# Editing an antibody against ribosomal protein S24e

The surface this antibody covers is made of two helices, the loop that joins them, and another loop near the start of the chain. It belongs to 30S ribosomal protein S24e from Bacteroidota, and the binder is an Fv, a pair of heavy-chain and light-chain variable domains. Every structure and outcome here is computed, and none is measured.

Target sequence: MKKESKILTLHPEGKKGVNISLTRYEQIKKFIIDTVRTKKEISFGALADLAVSKLTGKFDGKVTWYIVTVKLDLEARRMIERIPGTSPHQLRIPAKKPTDPKK

Starting design: VH: EVKLEESGGGLVQPGGSMKLSCVASGIKFKVREMSWVRQSPEKGLEWVAEIRKNPNGVATHYAASVKGRFTISRDDSKSSVYLQMNNLRPEDTGIYYCTTVASYIPNLHYWGQGTSLTVSS VL: DIVLTQSPASLAVSLGQRATISCRASESIDGGPFNQFNWFQQRPGQPPKLLIYATSNLLSGVPARFSGSGSGTDFSLNIHPMEEDDTAMYFCQQLDMDSQTFGGGTKLEIK

Computed backbone of the complex, before any changes:
């Protein structure tokens, strides 16, 4: 029997990640990206509260564990970032600017 | 204000059974992961069981020391979580706390006042 | 199973001085994306209350005199300056997806 696809998560400090279901990873990634984009900035606590509120009973897994695990992976991949100088730290979508030398 | 109130503790003989209840208010109970943690002078704080909702019902997990003897359940319409404890042993003696799960997300981390269970002849 | 060993079991500290409580894990807590390491305070007759989550983050409302640090197998809670209100039991905790363990506790009192 063929096992479901997995992804090895990353950590922004280079710590060991975990192998998790690619399907579950992508569900949580979509939630985080959509929420952070819509809110423009949001604290991790507020993001986690929304995740618990909207995903409990719909997501096959421990929402609180996956939200932290995938959030760290997305930070390591620079798909979200902490906004410097905020307390508590706020999350946002990094600005995508071309690294074109002509600029 | 969040409140978790346990009840159902008391004195029971070894081999007996007891059912604990925990009623929650001030939170959206149906989305919360719930746990039981017990405390005794000899063993300190010890996680016992947890329950969460998933698409197909509930997922439950137990500490090795209670697996097969204890059953955690929930009734979302009553904002309640339960712990059915069978074949009780003296080492199950302690204060049993109802808690919210996910202690790494601080705004979801609540504890009840506890209910006392004594397993003794 | 990760065993947490707290030391000392009991500690008396003069008002205004520094209290340091240690917690050692039987295995390194640096694997996985978020092995959480927490500290709890339990005053007499009360349930435990979270003070510090993820090693060093203070819960809202916790005084700045509390601090947490550590990595790998060695973690500590510091209280400076020690105040009368800080007399309590303190517990460390580690948790992962389906696992939680607690330290044996440290009784802290004013000398």
């Amino acid at each position: 029997m063929k096992k479901e696809s997995k992804i090895l998560t990353l950590h922004p400090e280079g710590k060991k990640g975990v192998n998790i279901s690619l399907t579950r990873y992508e569900q949580i990634k979509k939630f985080i990206i959509d929420t952070v984009r819509t809110k423009k900035e949001i604290s991790f606590g507020a993001l986690a509260d929304l995740a618990v509120s909207k995903l409990t009973g719909k997501f096959d897994g421990k929402v609180t564990w996956y939200i932290v695990t995938v959030k760290l992976d997305l930070e390591a991949r620079r798909m979200i970032e902490r906004i410097p100088g905020t307390s508590p730290h706020q999350l946002r979508i990094p600005a995508k600017k071309p690294t074109d030398p002509k600029k | 204000e969040v409140k978790l109130e346990e009840s159902g503790g008391g004195l029971v003989q070894p081999g007996g059974s007891m059912k604990l209840s925990c009623v929650a208010s001030g939170i959206k109970f149906k989305v919360r992961e719930m746990s039981w943690v017990r405390q005794s002078p000899e063993k300190g704080l010890e996680w016992v069981a947890e329950i969460r909702k998933n698409p197909n019902g509930v997922a439950t997990h137990y500490a090795a020391s209670v697996k097969g003897r204890f059953t955690i359940s929930r009734d979302d319409s009553k904002s309640s979580v339960y712990l059915q404890m069978n074949n009780l042993r003296p080492e199950d003696t302690g204060i049993y706390y109802c808690t919210t799960v996910a202690s790494y997300i601080p705004n979801l981390h609540y504890w009840g006042q506890g209910t006392s269970l004594t397993v003794s002849s | 199973d990760i065993v947490l060993t707290q030391s000392p079991a009991s500690l008396a500290v003069s008002l205004g001085q520094r209290a340091t409580i240690s917690c050692r894990a039987s295995e390194s807590i640096d694997g996985g994306p978020f092995n959480q390491f927490n500290w709890f305070q339990q005053r007499p007759g009360q349930p435990p209350k979270l003070l510090i989550y993820a090693t060093s983050n203070l819960l809202s409302g916790v005084p700045a005199r509390f601090s947490g640090s550590g990595s790998g197998t060695d973690f500590s809670l510091n209280i400076h300056p020690m105040e009368e209100d800080d007399t309590a039991m303190y517990f460390c905790q580690q948790l992962d997806m389906d696992s939680q363990t607690f330290g044996g506790g440290t009784k802290l009192e004013i000398k």

Numbering runs sequentially along each chain, not by an antibody scheme. Binder residues are marked heavy-chain or light-chain, and all others are the target's. Each step edits the current lead, the best design so far.

## The helical face and its edges

Q: Heavy-chain Y104 hydrogen-bonds to T64 and lies against T64, W65 and V68. Heavy-chain V101 grazes K62, and light-chain D30 grazes K16. What follows from heavy-chain V101Y and Y104D with light-chain D30Y?

A: Predicted affinity falls, and the starting design remains the current lead. No reliable pose emerges. Putting a charge against nonpolar W65 and V68 may be costly, though any of the edits could contribute.

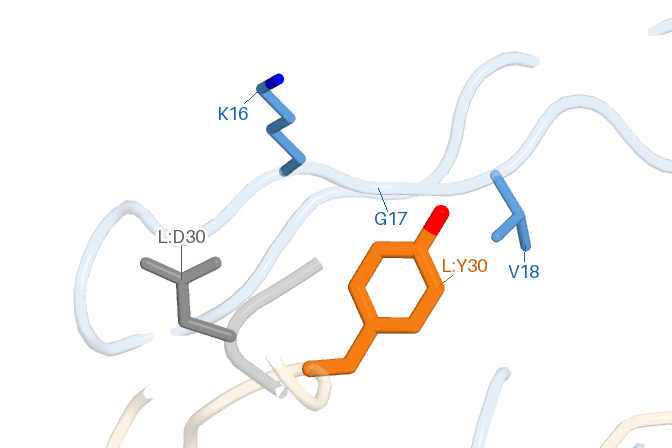
Light-chain D30Y overlaid on the earlier pose, with the old side chain gray, the new one orange, and target K16, G17 and V18 blue. Only one of the repeated predictions is pictured each time, with dashes for its possible hydrogen bonds; only those that persist from model to model count as bonds in the text.

Q: Light-chain G32 shares a backbone hydrogen bond with K16, and light-chain P33 rests on T69. How do light-chain G32T and P33M fare?

A: Predicted affinity is about the same, so neither is kept. Neither new residue holds a steady contact, suggesting that the original contacts contribute little.

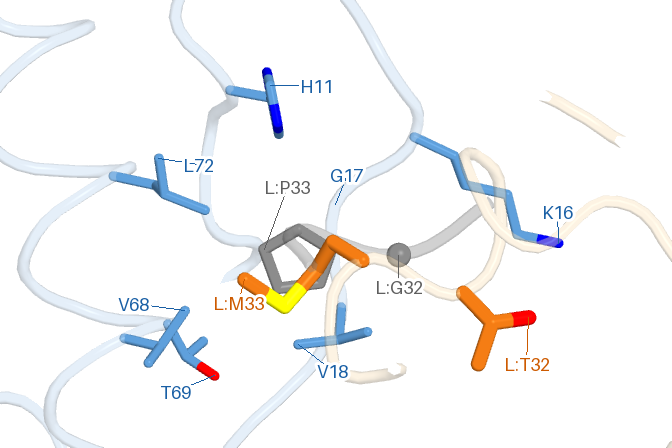
Light-chain G32T and P33M with target K16, V18 and T69.

Q: Heavy-chain K53 brushes T56 and G57, while heavy-chain I105 sits against A48 and T64. What do heavy-chain K53Q and I105H do?

A: The variant is predicted to bind much more weakly and is dropped. It cannot be placed with confidence. Histidine may fit poorly between the helices, or the lost positive charge may matter.

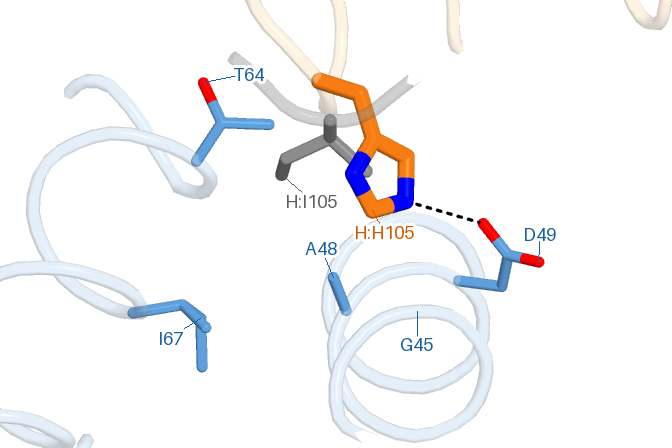
Heavy-chain I105H with target A48, D49 and T64.

Q: What if heavy-chain I105Q and light-chain G32T replace the isoleucine on A48 and T64 and the glycine bonded to K16?

A: The pair is computed to be roughly neutral and is not adopted. Both new residues only skim the target. Heavy-chain E33 gains a salt bridge to K62, perhaps offsetting heavy-chain V31's loss of its S53 contact and T56 hydrogen bond.

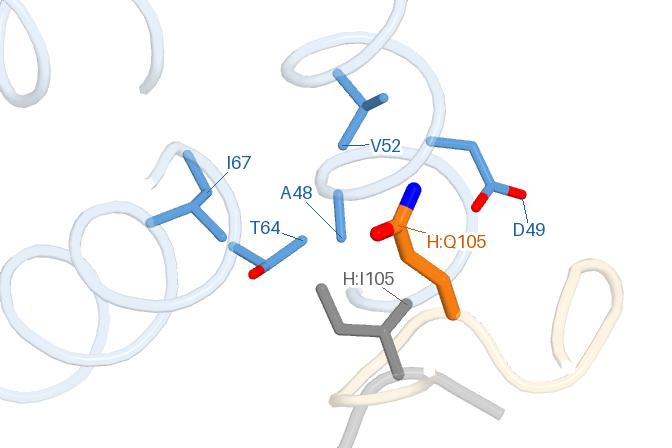
Heavy-chain I105Q with target A48, D49, V52 and T64.

Q: Heavy-chain Y104W enlarges the ring that bonds to T64 and covers W65 and V68. What happens?

A: Predicted affinity hardly moves, and the current lead stays. Tryptophan covers the same residues without the hydrogen bond, while light-chain P33 gains contact with L72.

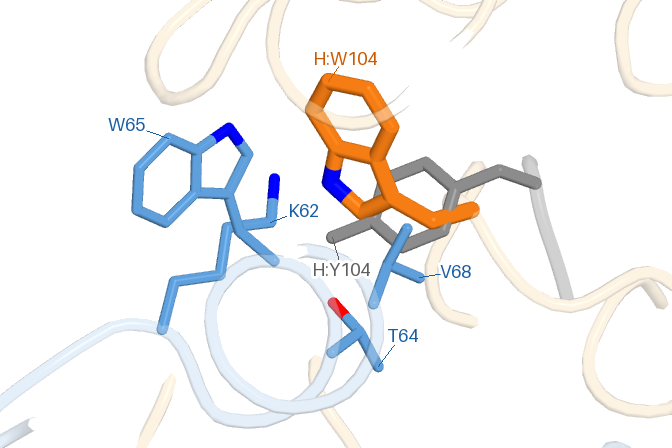
Heavy-chain Y104W with target T64, W65 and V68.

Q: And heavy-chain Y104F, which removes the hydroxyl from that same tyrosine?

A: This is expected to be a comparable binder, so tyrosine stays. Phenylalanine retains only the V68 contact. Both aromatic swaps suggest that this position's hydrogen bond to T64 is dispensable.

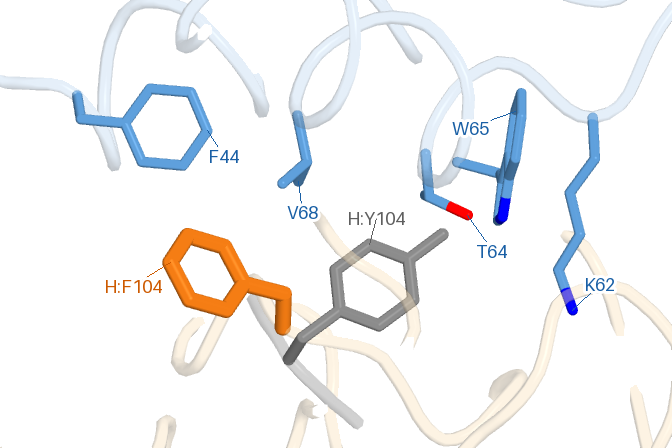
Heavy-chain Y104F with target T64, W65 and V68.

## Around the loop between the helices

Q: Heavy-chain R52 lies along G61 and K62 and hydrogen-bonds to the G61 backbone. What is the effect of heavy-chain R52K?

A: Predicted affinity falls sharply, and the edit is discarded. There is no dependable pose to inspect. Positive charge alone appears insufficient, perhaps because lysine lacks arginine's broad, flat end for lying against the loop.

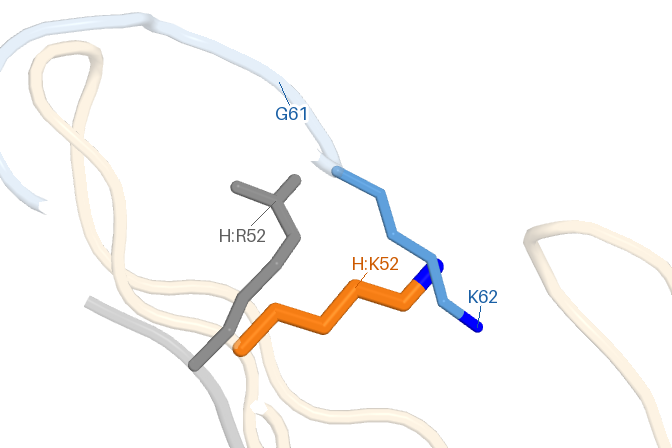
Heavy-chain R52K overlaid on the earlier pose, with target G61 and K62.

Q: Heavy-chain V31 contacts V52, S53 and T56, bonding to T56 through its backbone. Heavy-chain L108 skims D49, V52 and T64, and light-chain G32 bonds to K16. How do heavy-chain V31R and L108M fare with light-chain G32I?

A: The combination is computed to be unfavorable and is set aside. Arginine bonds to the S53 and T56 backbones, methionine meets A48 and V52, and isoleucine grazes K16 and V18. These plausible contacts do not explain the decline.

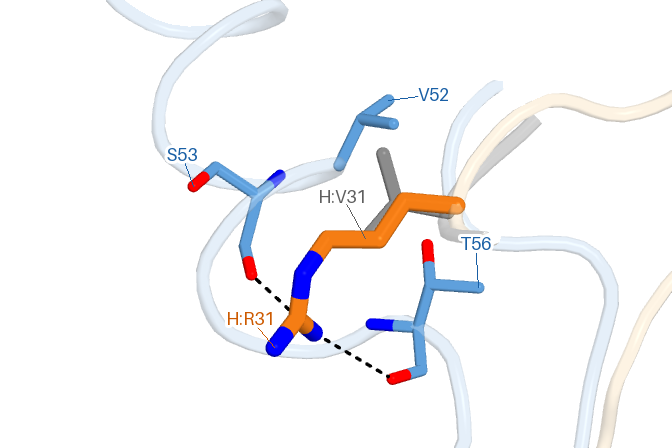
Heavy-chain V31R with target V52, S53 and T56.

Q: Heavy-chain K53 lightly touches T56 and G57, as light-chain Q36 does V68. What comes of heavy-chain K53R with light-chain Q36F?

A: The variant is predicted to bind more tightly and becomes the current lead. Arginine settles against G57, phenylalanine covers W65 and V68, and heavy-chain N54 gains a hydrogen bond to D60. An aromatic ring probably suits that nonpolar patch better than an amide, but neither edit can be credited alone.

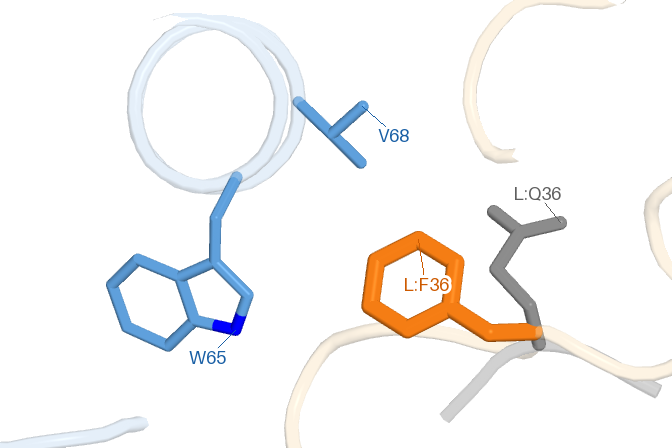
Light-chain Q36F with target W65 and V68.

## The light-chain CDR1 and the heavy-chain loops

Q: In this lead, heavy-chain L108 rests on V52, and light-chain P33 brushes H11, T69 and L72. What do heavy-chain L108F and light-chain P33Y bring?

A: Predicted affinity falls, so both are dropped. Tyrosine reaches H11, V18 and L72, but phenylalanine finds no stable partner. Heavy-chain contacts with A48, S53 and D60 also disappear, suggesting that the added bulk shifts the binder.

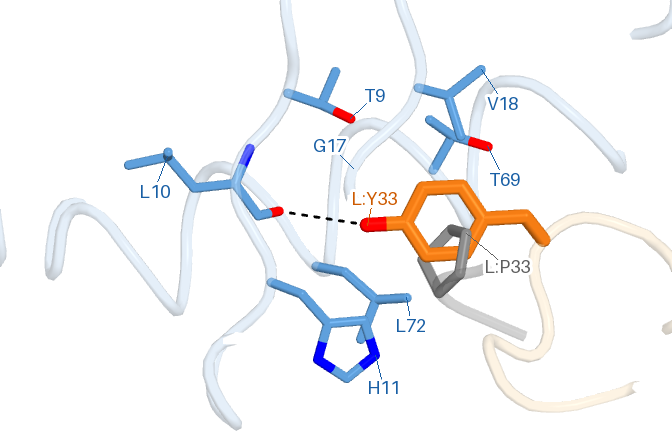
Light-chain P33Y with target H11, V18 and L72, the old binder overlaid on the new pose.

Q: Light-chain N35 has no consistent contact with the target. What does light-chain N35S do?

A: It is computed to be unfavorable, and asparagine stays. Serine has no consistent contact either, so the interface offers no explanation. Asparagine might help shape its own loop.

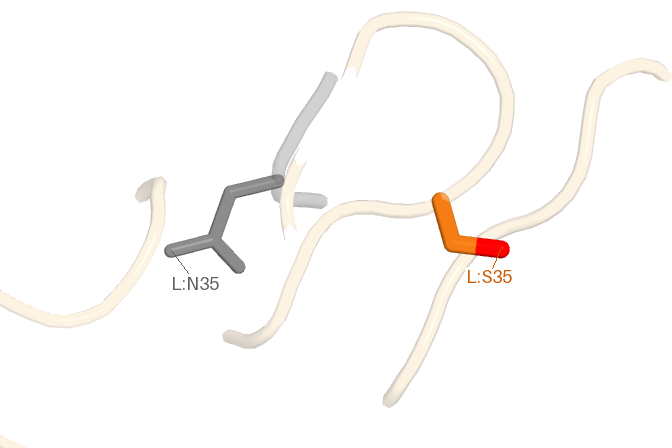
Light-chain N35S, with the old binder overlaid on the new pose.

Q: Here heavy-chain R52 lies on G61 and K62, heavy-chain Y104 meets V68, and light-chain D30 has no steady partner. What about heavy-chain R52H and Y104F with light-chain D30A?

A: This is expected to be a weaker binder and is not kept. Histidine contacts only K62, phenylalanine moves to W65, and alanine remains unengaged. Contacts with T64 and T69 appear elsewhere, but the D60 bond is lost. Histidine may cover too little of the loop, though its effect is not isolated.

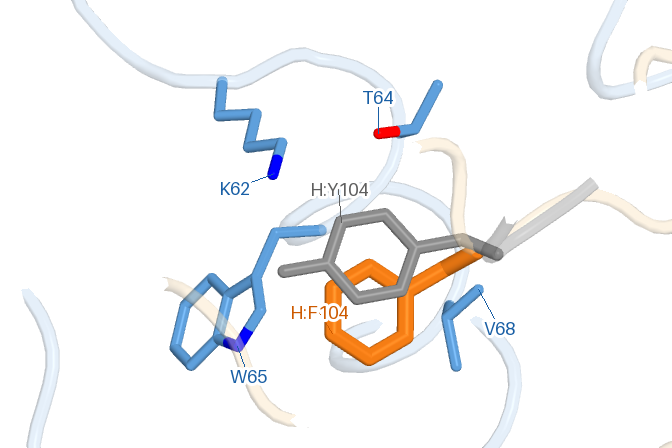
Heavy-chain Y104F with target T64, W65 and V68.

Q: Heavy-chain R53 leans on G57, and heavy-chain Y104 on V68. How does the design respond to heavy-chain R53S and Y104W?

A: Predicted affinity drops steeply, leaving the current lead in place. Serine just brushes T56 and G57, while tryptophan moves to G45. Heavy-chain S103 gains D49 and V52 as heavy-chain I105 loses A48 and T64. Tryptophan is tolerated in the starting design, so suspicion falls on serine or the combination.

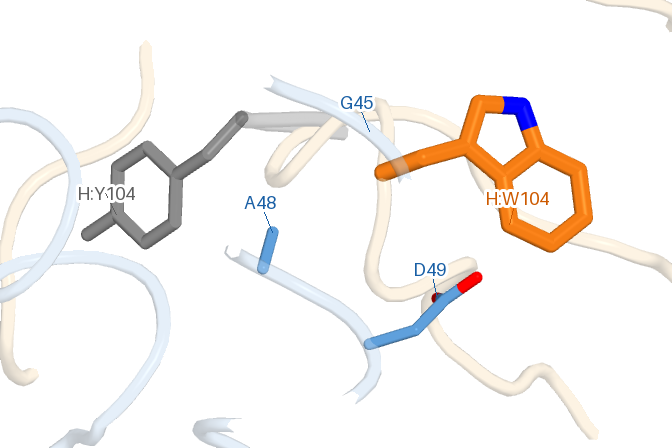
Heavy-chain Y104W with target G45, A48 and D49, the old binder overlaid on the new pose.

Q: Heavy-chain R53G removes the side chain on G57, and light-chain F34Y adds a hydroxyl to a ring grazing V68. What results?

A: The pair is computed to be strongly unfavorable and is rejected. No trustworthy pose is found. Glycine may sacrifice packing and loosen its loop, although the tyrosine could also contribute.

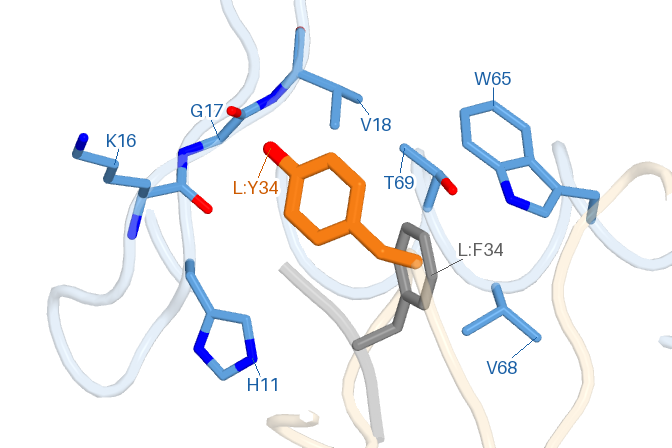
Light-chain F34Y overlaid on the earlier pose, with target V18, W65 and V68.

Q: Light-chain G32 now makes only glancing contact with H11 and K15. What happens with light-chain G32V?

A: Predicted affinity rises, and the edit joins the current lead. Valine nestles against V18, W65 and T69, probably filling a small, largely nonpolar space. Threonine may be too polar and isoleucine too large, but those earlier steps involve other edits and a different lead.

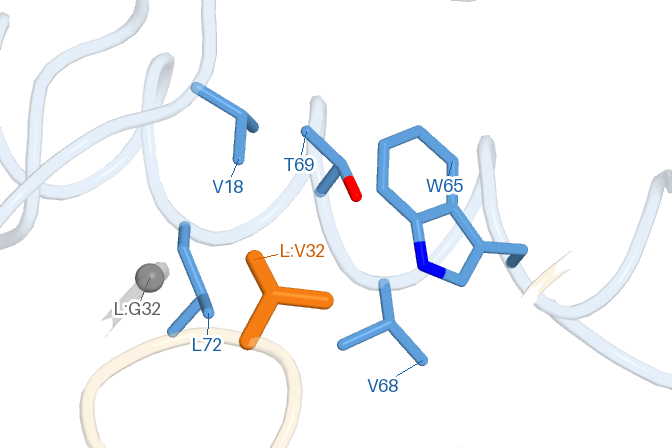
Light-chain G32V with target V18, W65 and T69, the old binder overlaid on the new pose.

## The surface from V52 to K62

Q: Heavy-chain V31 contacts V52, S53 and T56. Heavy-chain R52 bonds to G61 and covers G61 and K62, and heavy-chain I105 meets A48 and T64. What do heavy-chain V31L, R52Y and I105S do together?

A: The result is expected to be a stronger binder, and all three enter the current lead. Leucine covers V52 and T56, tyrosine lies on G61 and K62 without the hydrogen bond, and serine scarcely reaches T64. Heavy-chain E33 trades its K62 salt bridge for a hydrogen bond to T64, heavy-chain E50 closes against K62, and light-chain N35 shifts from V68 to L72. Tyrosine may supply a flat face without repelling K62, though credit cannot be divided.

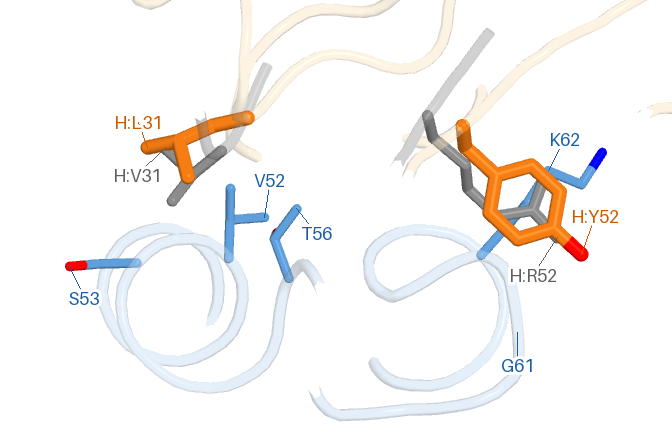
Heavy-chain V31L and R52Y with target V52, T56, G61 and K62.

Q: Heavy-chain L31 sits on V52 and T56, while heavy-chain E33 touches K62 and bonds to T64. How do heavy-chain L31Y and E33R fare?

A: The variant is predicted to bind far more weakly and is discarded. Its pose is uncertain. Arginine may repel K62, and tyrosine may crowd the end of the helix.

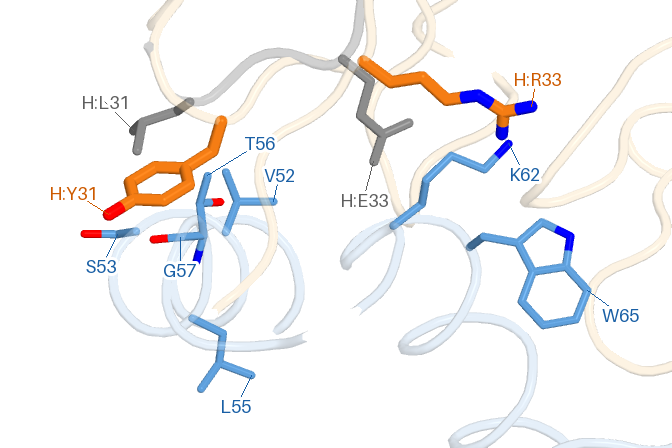
Heavy-chain L31Y and E33R overlaid on the earlier pose, with target V52, T56 and K62.

Q: Heavy-chain P55 rests on K58, F59 and D60, and light-chain N35 now bonds to H11 and touches L72. What follows from heavy-chain P55K with light-chain N35S?

A: Predicted affinity falls, and the current lead stands. Lysine keeps proline's contacts and adds a backbone bond to F59, while serine merely grazes V68. Heavy-chain Y104 gains A48 and T64, but hydrogen bonds to D49 and D60 vanish, as does heavy-chain E50's packing against K62. The serine edit, unfavorable alone earlier, may account for some of the decline.

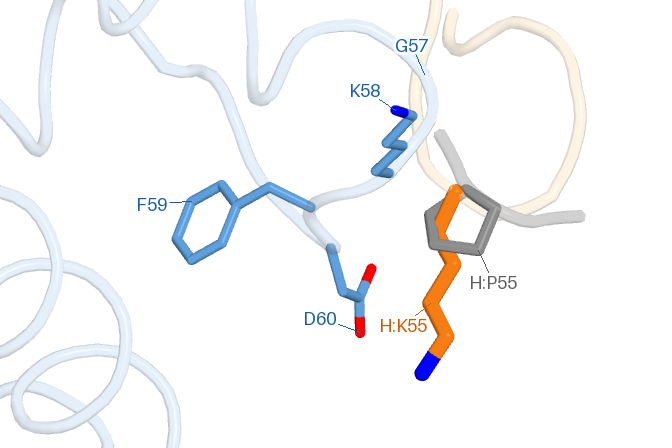
Heavy-chain P55K with target K58, F59 and D60.

## The whole interface

The best design comes from step 16 and carries heavy-chain V31L, R52Y, K53R and I105S with light-chain G32V and Q36F. It is predicted to bind far more tightly than the start, with a confidently modelled interface.

Final design: VH: EVKLEESGGGLVQPGGSMKLSCVASGIKFKLREMSWVRQSPEKGLEWVAEIYRNPNGVATHYAASVKGRFTISRDDSKSSVYLQMNNLRPEDTGIYYCTTVASYSPNLHYWGQGTSLTVSS VL: DIVLTQSPASLAVSLGQRATISCRASESIDGVPFNFFNWFQQRPGQPPKLLIYATSNLLSGVPARFSGSGSGTDFSLNIHPMEEDDTAMYFCQQLDMDSQTFGGGTKLEIK

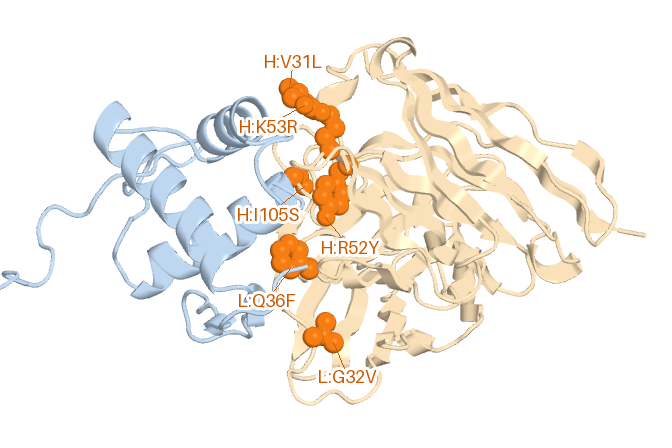
The final complex, with the target pale blue, the binder pale orange, and side chains that differ from the start as orange spheres.

At the loop between the helices, the predictions favor acidic heavy-chain E33 and E50 around K62, with a broad, flat side chain such as heavy-chain Y52 over G61. Heavy-chain R53, N54 and P55 follow the loop from G57 to D60. On the preceding helix, aliphatic heavy-chain L31 covers V52, and the small, polar heavy-chain S103 bonds to D49.

Around W65 and V68, they favor nonpolar cover from light-chain F36 and M97 and heavy-chain P106. Nearby they prefer light-chain N35, which reaches H11 and L72, and the compact light-chain V32, although its contacts do not persist in the final model.

The predictions argue against lysine at heavy-chain 52 and serine at light-chain 35. Less certainly, since these edits come in combinations, they disfavor a very small residue at heavy-chain 53, aspartate at heavy-chain 104, histidine at heavy-chain 105, and a positive charge at heavy-chain 33 facing K62.